Researcher: The target is a methyltransferase, or possibly one domain of it, and the binder is a 71-residue minibinder.

Target sequence: MNTGNDSPQRHGDPTQAPSSWWIAMLGHTLHWALLRERESGTAEVLDHDGNLHAYDSIDTARSMLLDAGYVEFDGLDEDDALERGFSLDELAPPRASSDAGLVGLMSVTLGRRA

Starting binder: SGNPLENLINLIILENIIEDEKLSYEEKIEAFKELAKKVGIDEAELTKYDQKGHISMIFIHYVRIIKEALQ

Where do they meet?

Modeller: The site spans target strands bearing A24, L26, D47, H53 and Y55, a helix bearing M64, D67 and A68, and neighbouring loops. Every structure and outcome here is computed, and none comes from an experiment. Each variant is compared with the parent sequence, the best binder so far.

Researcher: Binder Y49 rests against target M64, D67 and A68, hydrogen-bonding to the backbone of M64 and A68. What does Y49→K do?

Modeller: It gives a predicted loss. No reliable pose emerges, but lysine may be a poor substitute for a ring lying against that helix.

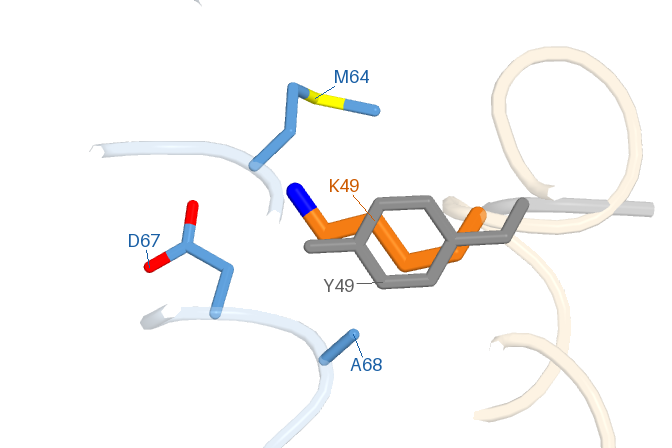
Y49→K laid onto the parent's pose, with the old side chain gray, the new one orange, and target M64, D67 and A68 blue. In every panel, a dashed line is a polar contact in that particular model; the text counts only contacts that most of the models share.

Researcher: And E19→H, where the glutamate just grazes target G27 and H28?

Modeller: A loss is predicted. The variant's placement is uncertain, and such faint contacts don't explain the result.

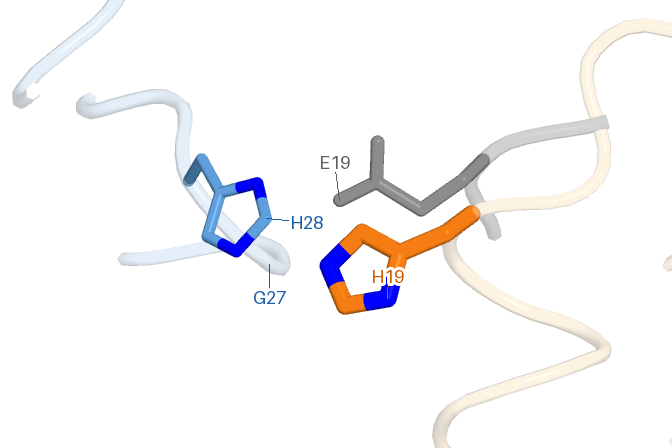
E19→H beside target G27 and H28.

Researcher: Binder S56 hydrogen-bonds to target D47 and D49. How does S56→Y fare?

Modeller: The predicted loss is large, with no dependable pose. Tyrosine probably cannot put its hydroxyl where the small serine reaches the aspartates.

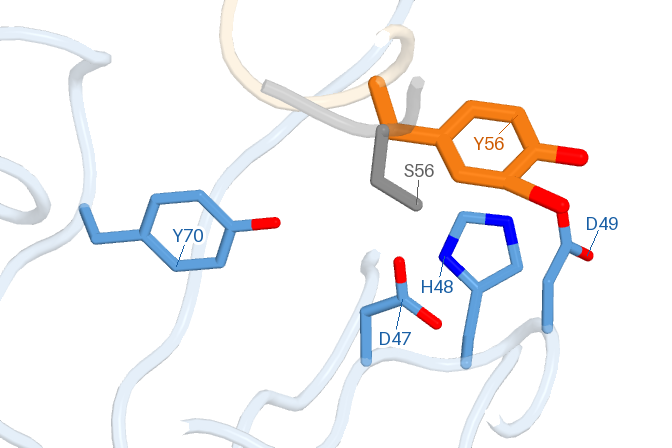
S56→Y with target D47, H48, D49 and Y70.

Researcher: What about Y49→W, replacing the tyrosine on the target helix?

Modeller: The prediction is about level. Tryptophan covers target D67 and A68 without the backbone hydrogen bonds, suggesting that aromatic packing matters more than the hydroxyl.

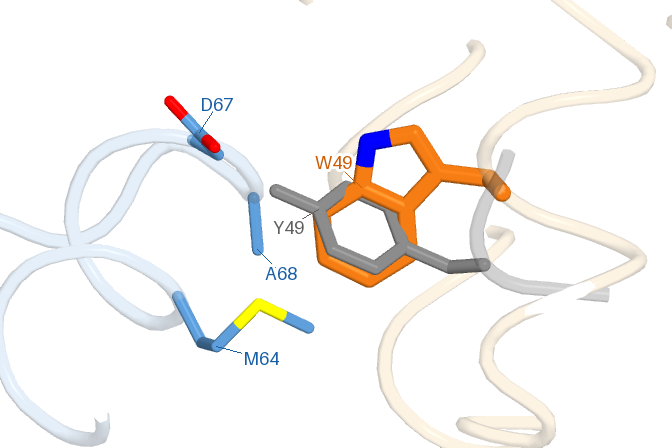
Y49→W against target M64, D67 and A68.

Researcher: Binder I60 nestles against target A24, G69 and Y70. What follows from I60→L?

Modeller: A predicted loss, and no trustworthy pose. Both side chains are hydrophobic and equal in size, so the branching probably matters.

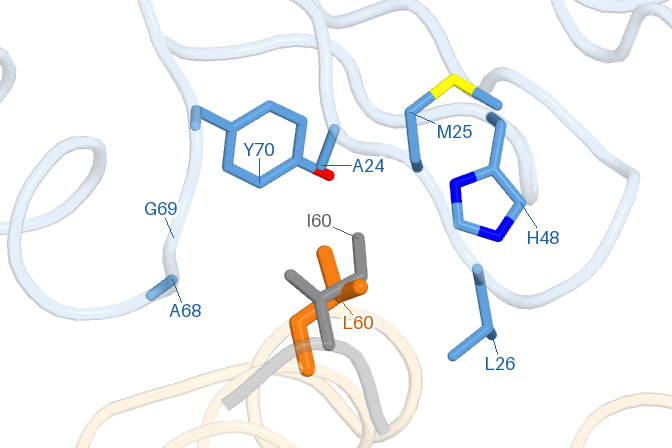
I60→L among target A24, L26, G69 and Y70.

Researcher: Take Y25→Q/H54→P. Binder Y25 has no lasting target contact, while H54 touches target H53 and hydrogen-bonds to target Y55.

Modeller: The pair brings a predicted gain and enters the parent sequence. Q25 brushes target D49, P54 sits against target H53, and binder S56 loses its hydrogen bond to D49. Proline may stiffen the binder's loop, but neither replacement can be credited alone.

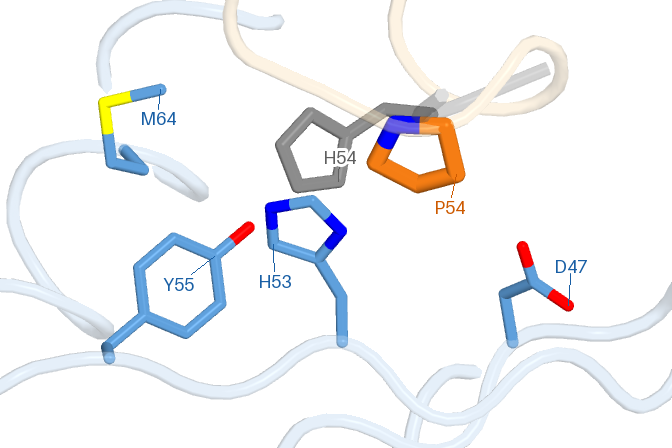
H54→P near target D47, H53, Y55 and M64.

Researcher: Then Q25→A, at the glutamine that brushes target D49?

Modeller: That is a predicted loss. Alanine makes no steady contact, binder Y49 loses a hydrogen bond to target D67, and S56 loses packing against target D47. The longer, polar glutamine may help seat the binder.

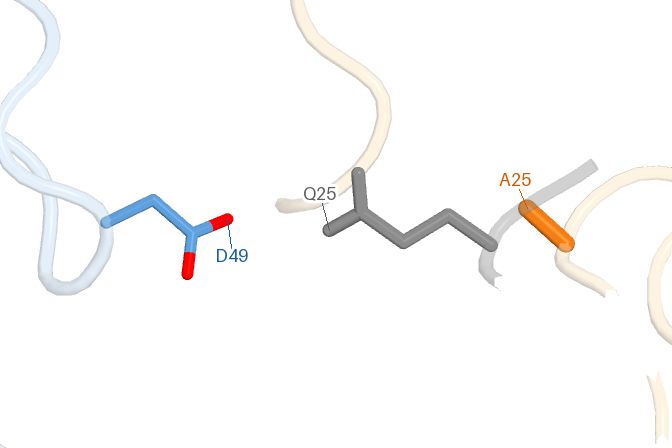
Q25→A beside target D49.

Researcher: Binder Y49 now contacts target M64 and D67, and V63 leans on target L26. What of Y49→V/V63→R?

Modeller: Together they cause a large predicted loss, and the binder cannot be placed reliably. Removing the ring or putting a charge beside leucine could each be responsible.

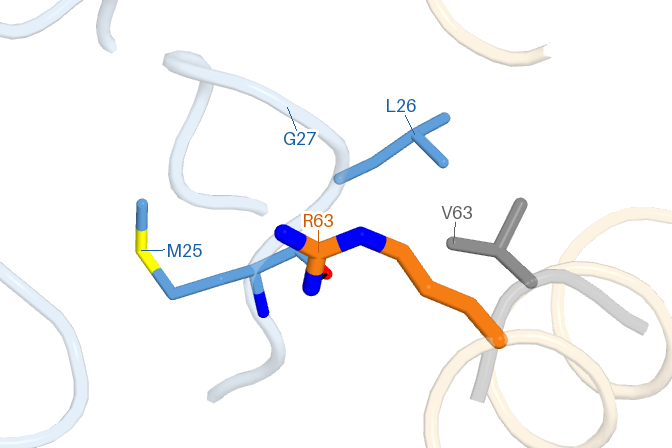
V63→R with target M25, L26 and G27.

Researcher: Binder H61 lies against target A68, and their backbones share a hydrogen bond. How does H61→R compare?

Modeller: It yields a predicted gain and is carried forward. Arginine still touches target A68 and forms a salt bridge with D67, so its reach and positive charge probably suit this acidic spot.

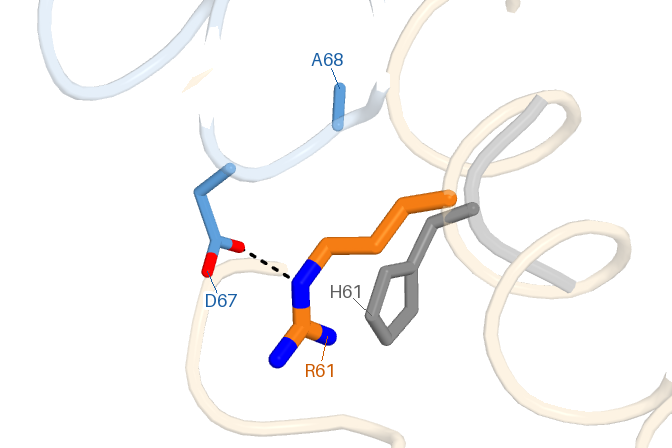
H61→R next to target D67 and A68.

Researcher: In the binder's loop, G53 only skims target H53 and Y55. What happens with G53→M?

Modeller: A gain is predicted, and M53 joins the parent sequence. It packs against target M64, D67 and A68, likely filling space that glycine leaves empty.

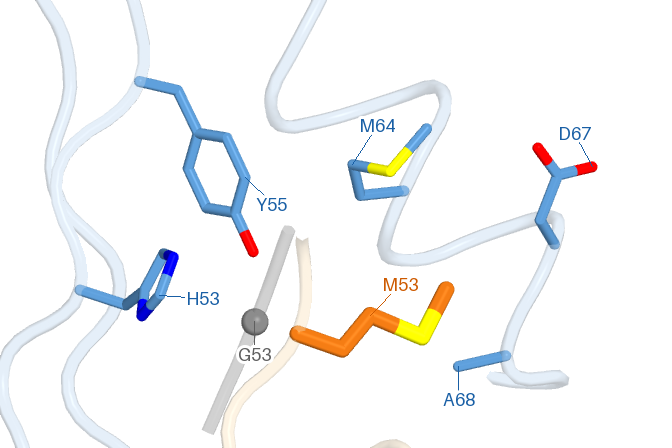
G53→M among target H53, Y55, M64, D67 and A68.

Researcher: And M53→W, exchanging that methionine on the target helix?

Modeller: The result is a large predicted loss. Tryptophan touches the same residues, but binder Y49 loses its packing against target M64 and D67, and K52 loses its backbone hydrogen bond to target Y55. The rigid ring seems to displace its neighbours.

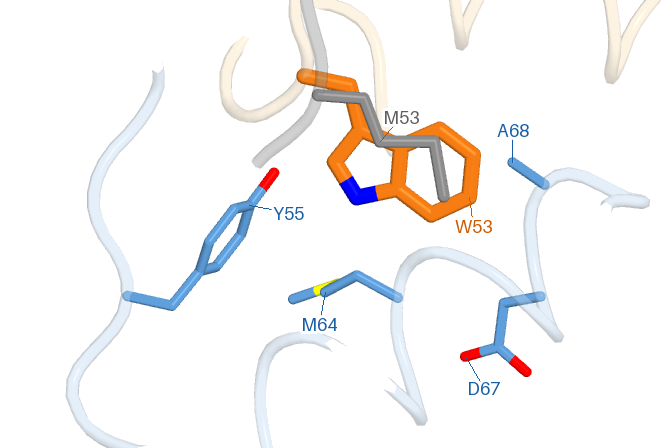
M53→W with target Y55, M64, D67 and A68.

Researcher: Binder K52 makes that backbone bond to target Y55. What does K52→A change?

Modeller: Very little in predicted binding. The bond persists, as expected for a contact that needs no particular side chain. The parent sequence keeps lysine.

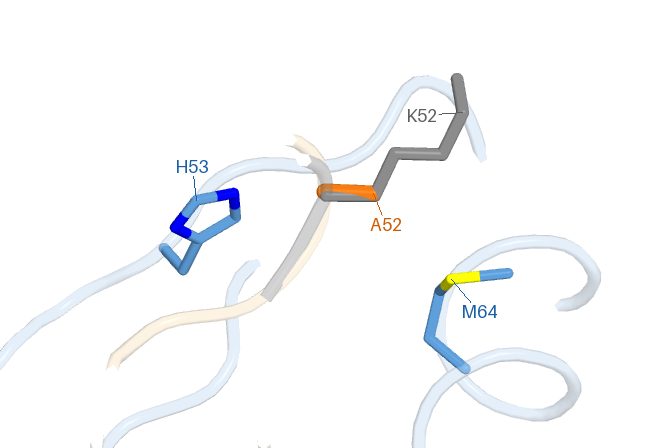
K52→A near target H53 and M64.

Researcher: Consider I55→H/I60→W. Binder I55 hardly reaches target D49, while I60 rests on target A24 and Y70.

Modeller: This variant suffers a large predicted loss and has no reliable pose. Tryptophan may overfill a spot where even leucine fits poorly, though the histidine could also contribute.

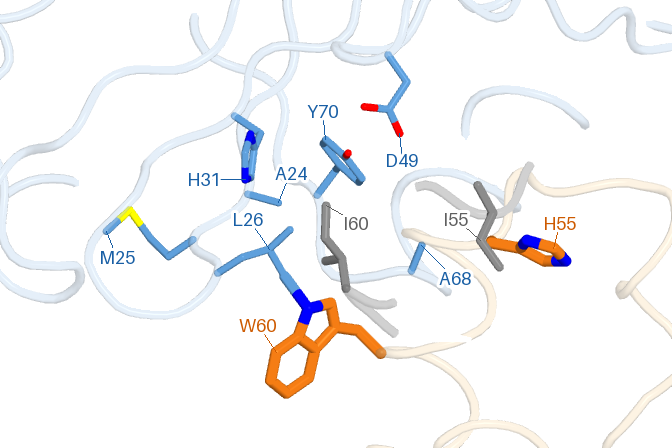
I55→H/I60→W with target A24, L26, H31, D49 and Y70.

Researcher: Binder R64 hydrogen-bonds to the backbone of target D67. How about R64→F?

Modeller: Predicted binding holds steady, so arginine stays. Phenylalanine lies against target A68 and G69, perhaps trading the hydrogen bond for packing of similar worth.

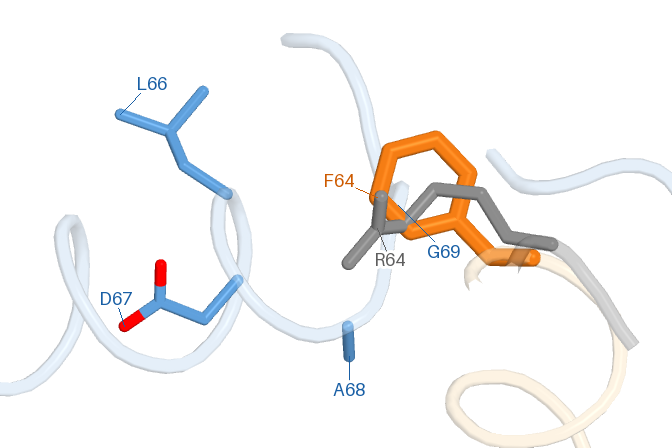
R64→F beside target L66, D67, A68 and G69.

Researcher: What if K52→E reverses the charge of the residue bonded to target Y55?

Modeller: No real gain or loss is predicted. The backbone bond again survives, so charge appears unimportant here.

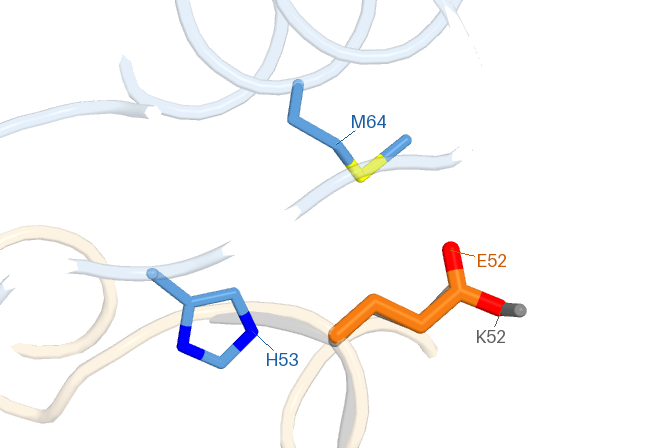
K52→E near target H53 and M64.

Researcher: And V63→G, removing the side chain that leans on target L26?

Modeller: The prediction is essentially unchanged. Glycine scarcely reaches L26, but binder F59 now packs there, which may compensate. Valine is retained.

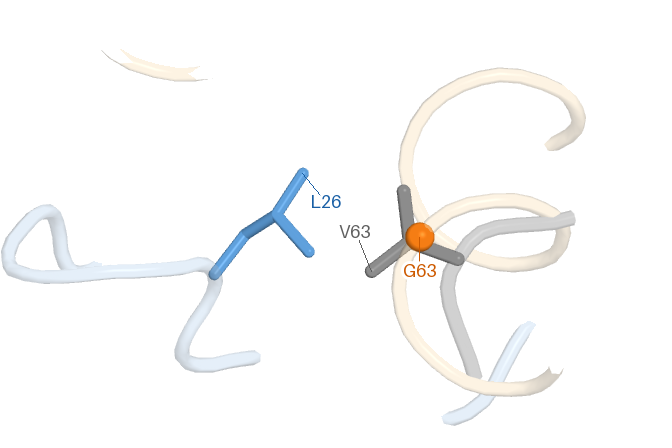
V63→G next to target L26.

Researcher: Binder S56 hydrogen-bonds to target D47, and I60 contacts target A24 and Y70. What comes of S56→Y/I60→V?

Modeller: A large predicted loss. Valine keeps the same partners, while tyrosine leaves target D47 for L26, H31, H48 and D49, hydrogen-bonding to H31. Given its effect alone, tyrosine is the likelier cause, and its new contacts apparently cannot make up for serine's fit.

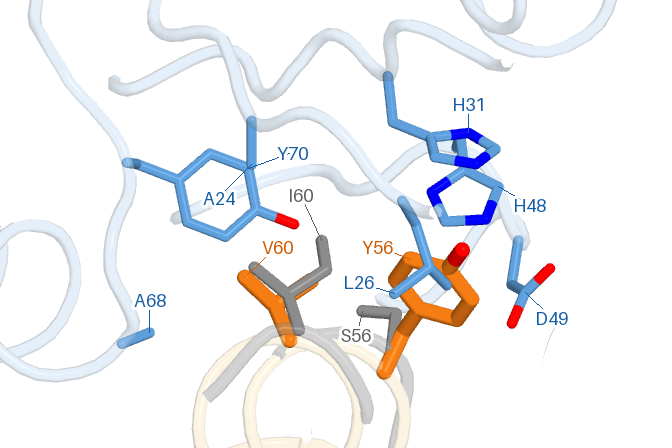
S56→Y/I60→V among target A24, L26, H31, H48, D49 and Y70.

Researcher: Binder M57 sits against target M64, L65, A68 and Y70. Where does M57→F land?

Modeller: About even with the parent sequence in the predictions, so methionine remains. Phenylalanine keeps those partners and adds target V45 and H53, but binder Y49, K52 and R61 give up contacts, possibly cancelling the benefit.

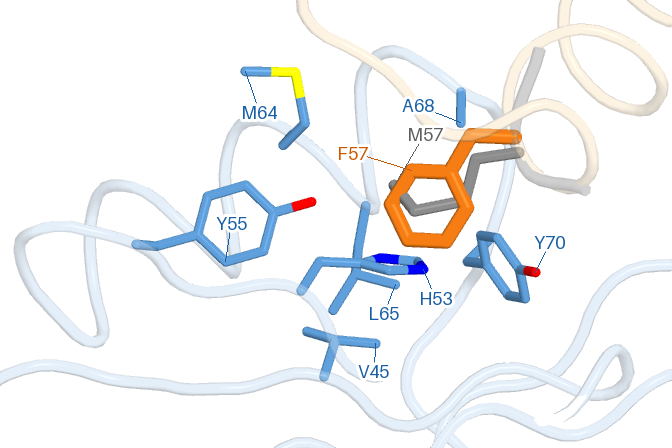
M57→F with target V45, H53, M64, L65, A68 and Y70.

Researcher: Which design ranks highest overall?

Modeller: The one carrying Y25→Q/G53→M/H54→P/H61→R, with a large predicted gain over the start and a confidently modelled interface.

Its sequence: SGNPLENLINLIILENIIEDEKLSQEEKIEAFKELAKKVGIDEAELTKYDQKMPISMIFIRYVRIIKEALQ

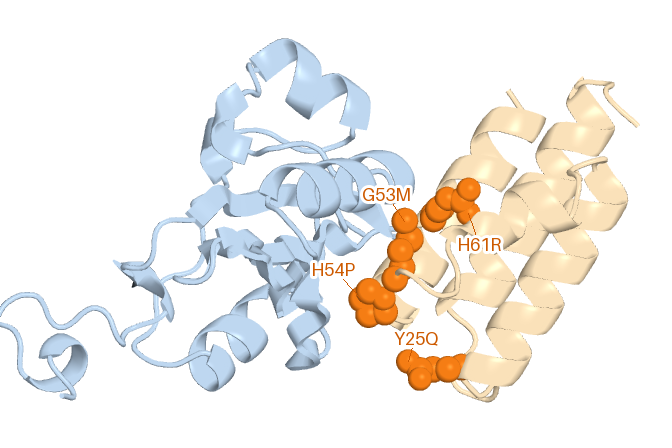
The whole final complex, with the target pale blue, the binder pale orange, and side chains that differ from the start as orange spheres.

Researcher: What does this target want from a binder?

Modeller: The predictions favor covering the target helix with an aromatic ring at binder position 49, a flexible methionine at 53, and methionine or phenylalanine at 57. They favor isoleucine at 60 against target A24 and Y70, a small serine at 56 facing target D47, and arginine at 61 near target D67. Glutamine at 25 and proline at 54 are favored as a pair.

Binder position 52 tolerates alanine or glutamate, 63 glycine, and 64 phenylalanine. The replacements to avoid are, above all, tryptophan at 53 and tyrosine at 56, followed by lysine at 49, leucine at 60, histidine at 19 and alanine at 25. The pairs Y49→V/V63→R and I55→H/I60→W are also strongly disfavored. Added bulk appears to help predicted binding only where it leaves the neighbouring contacts largely in place.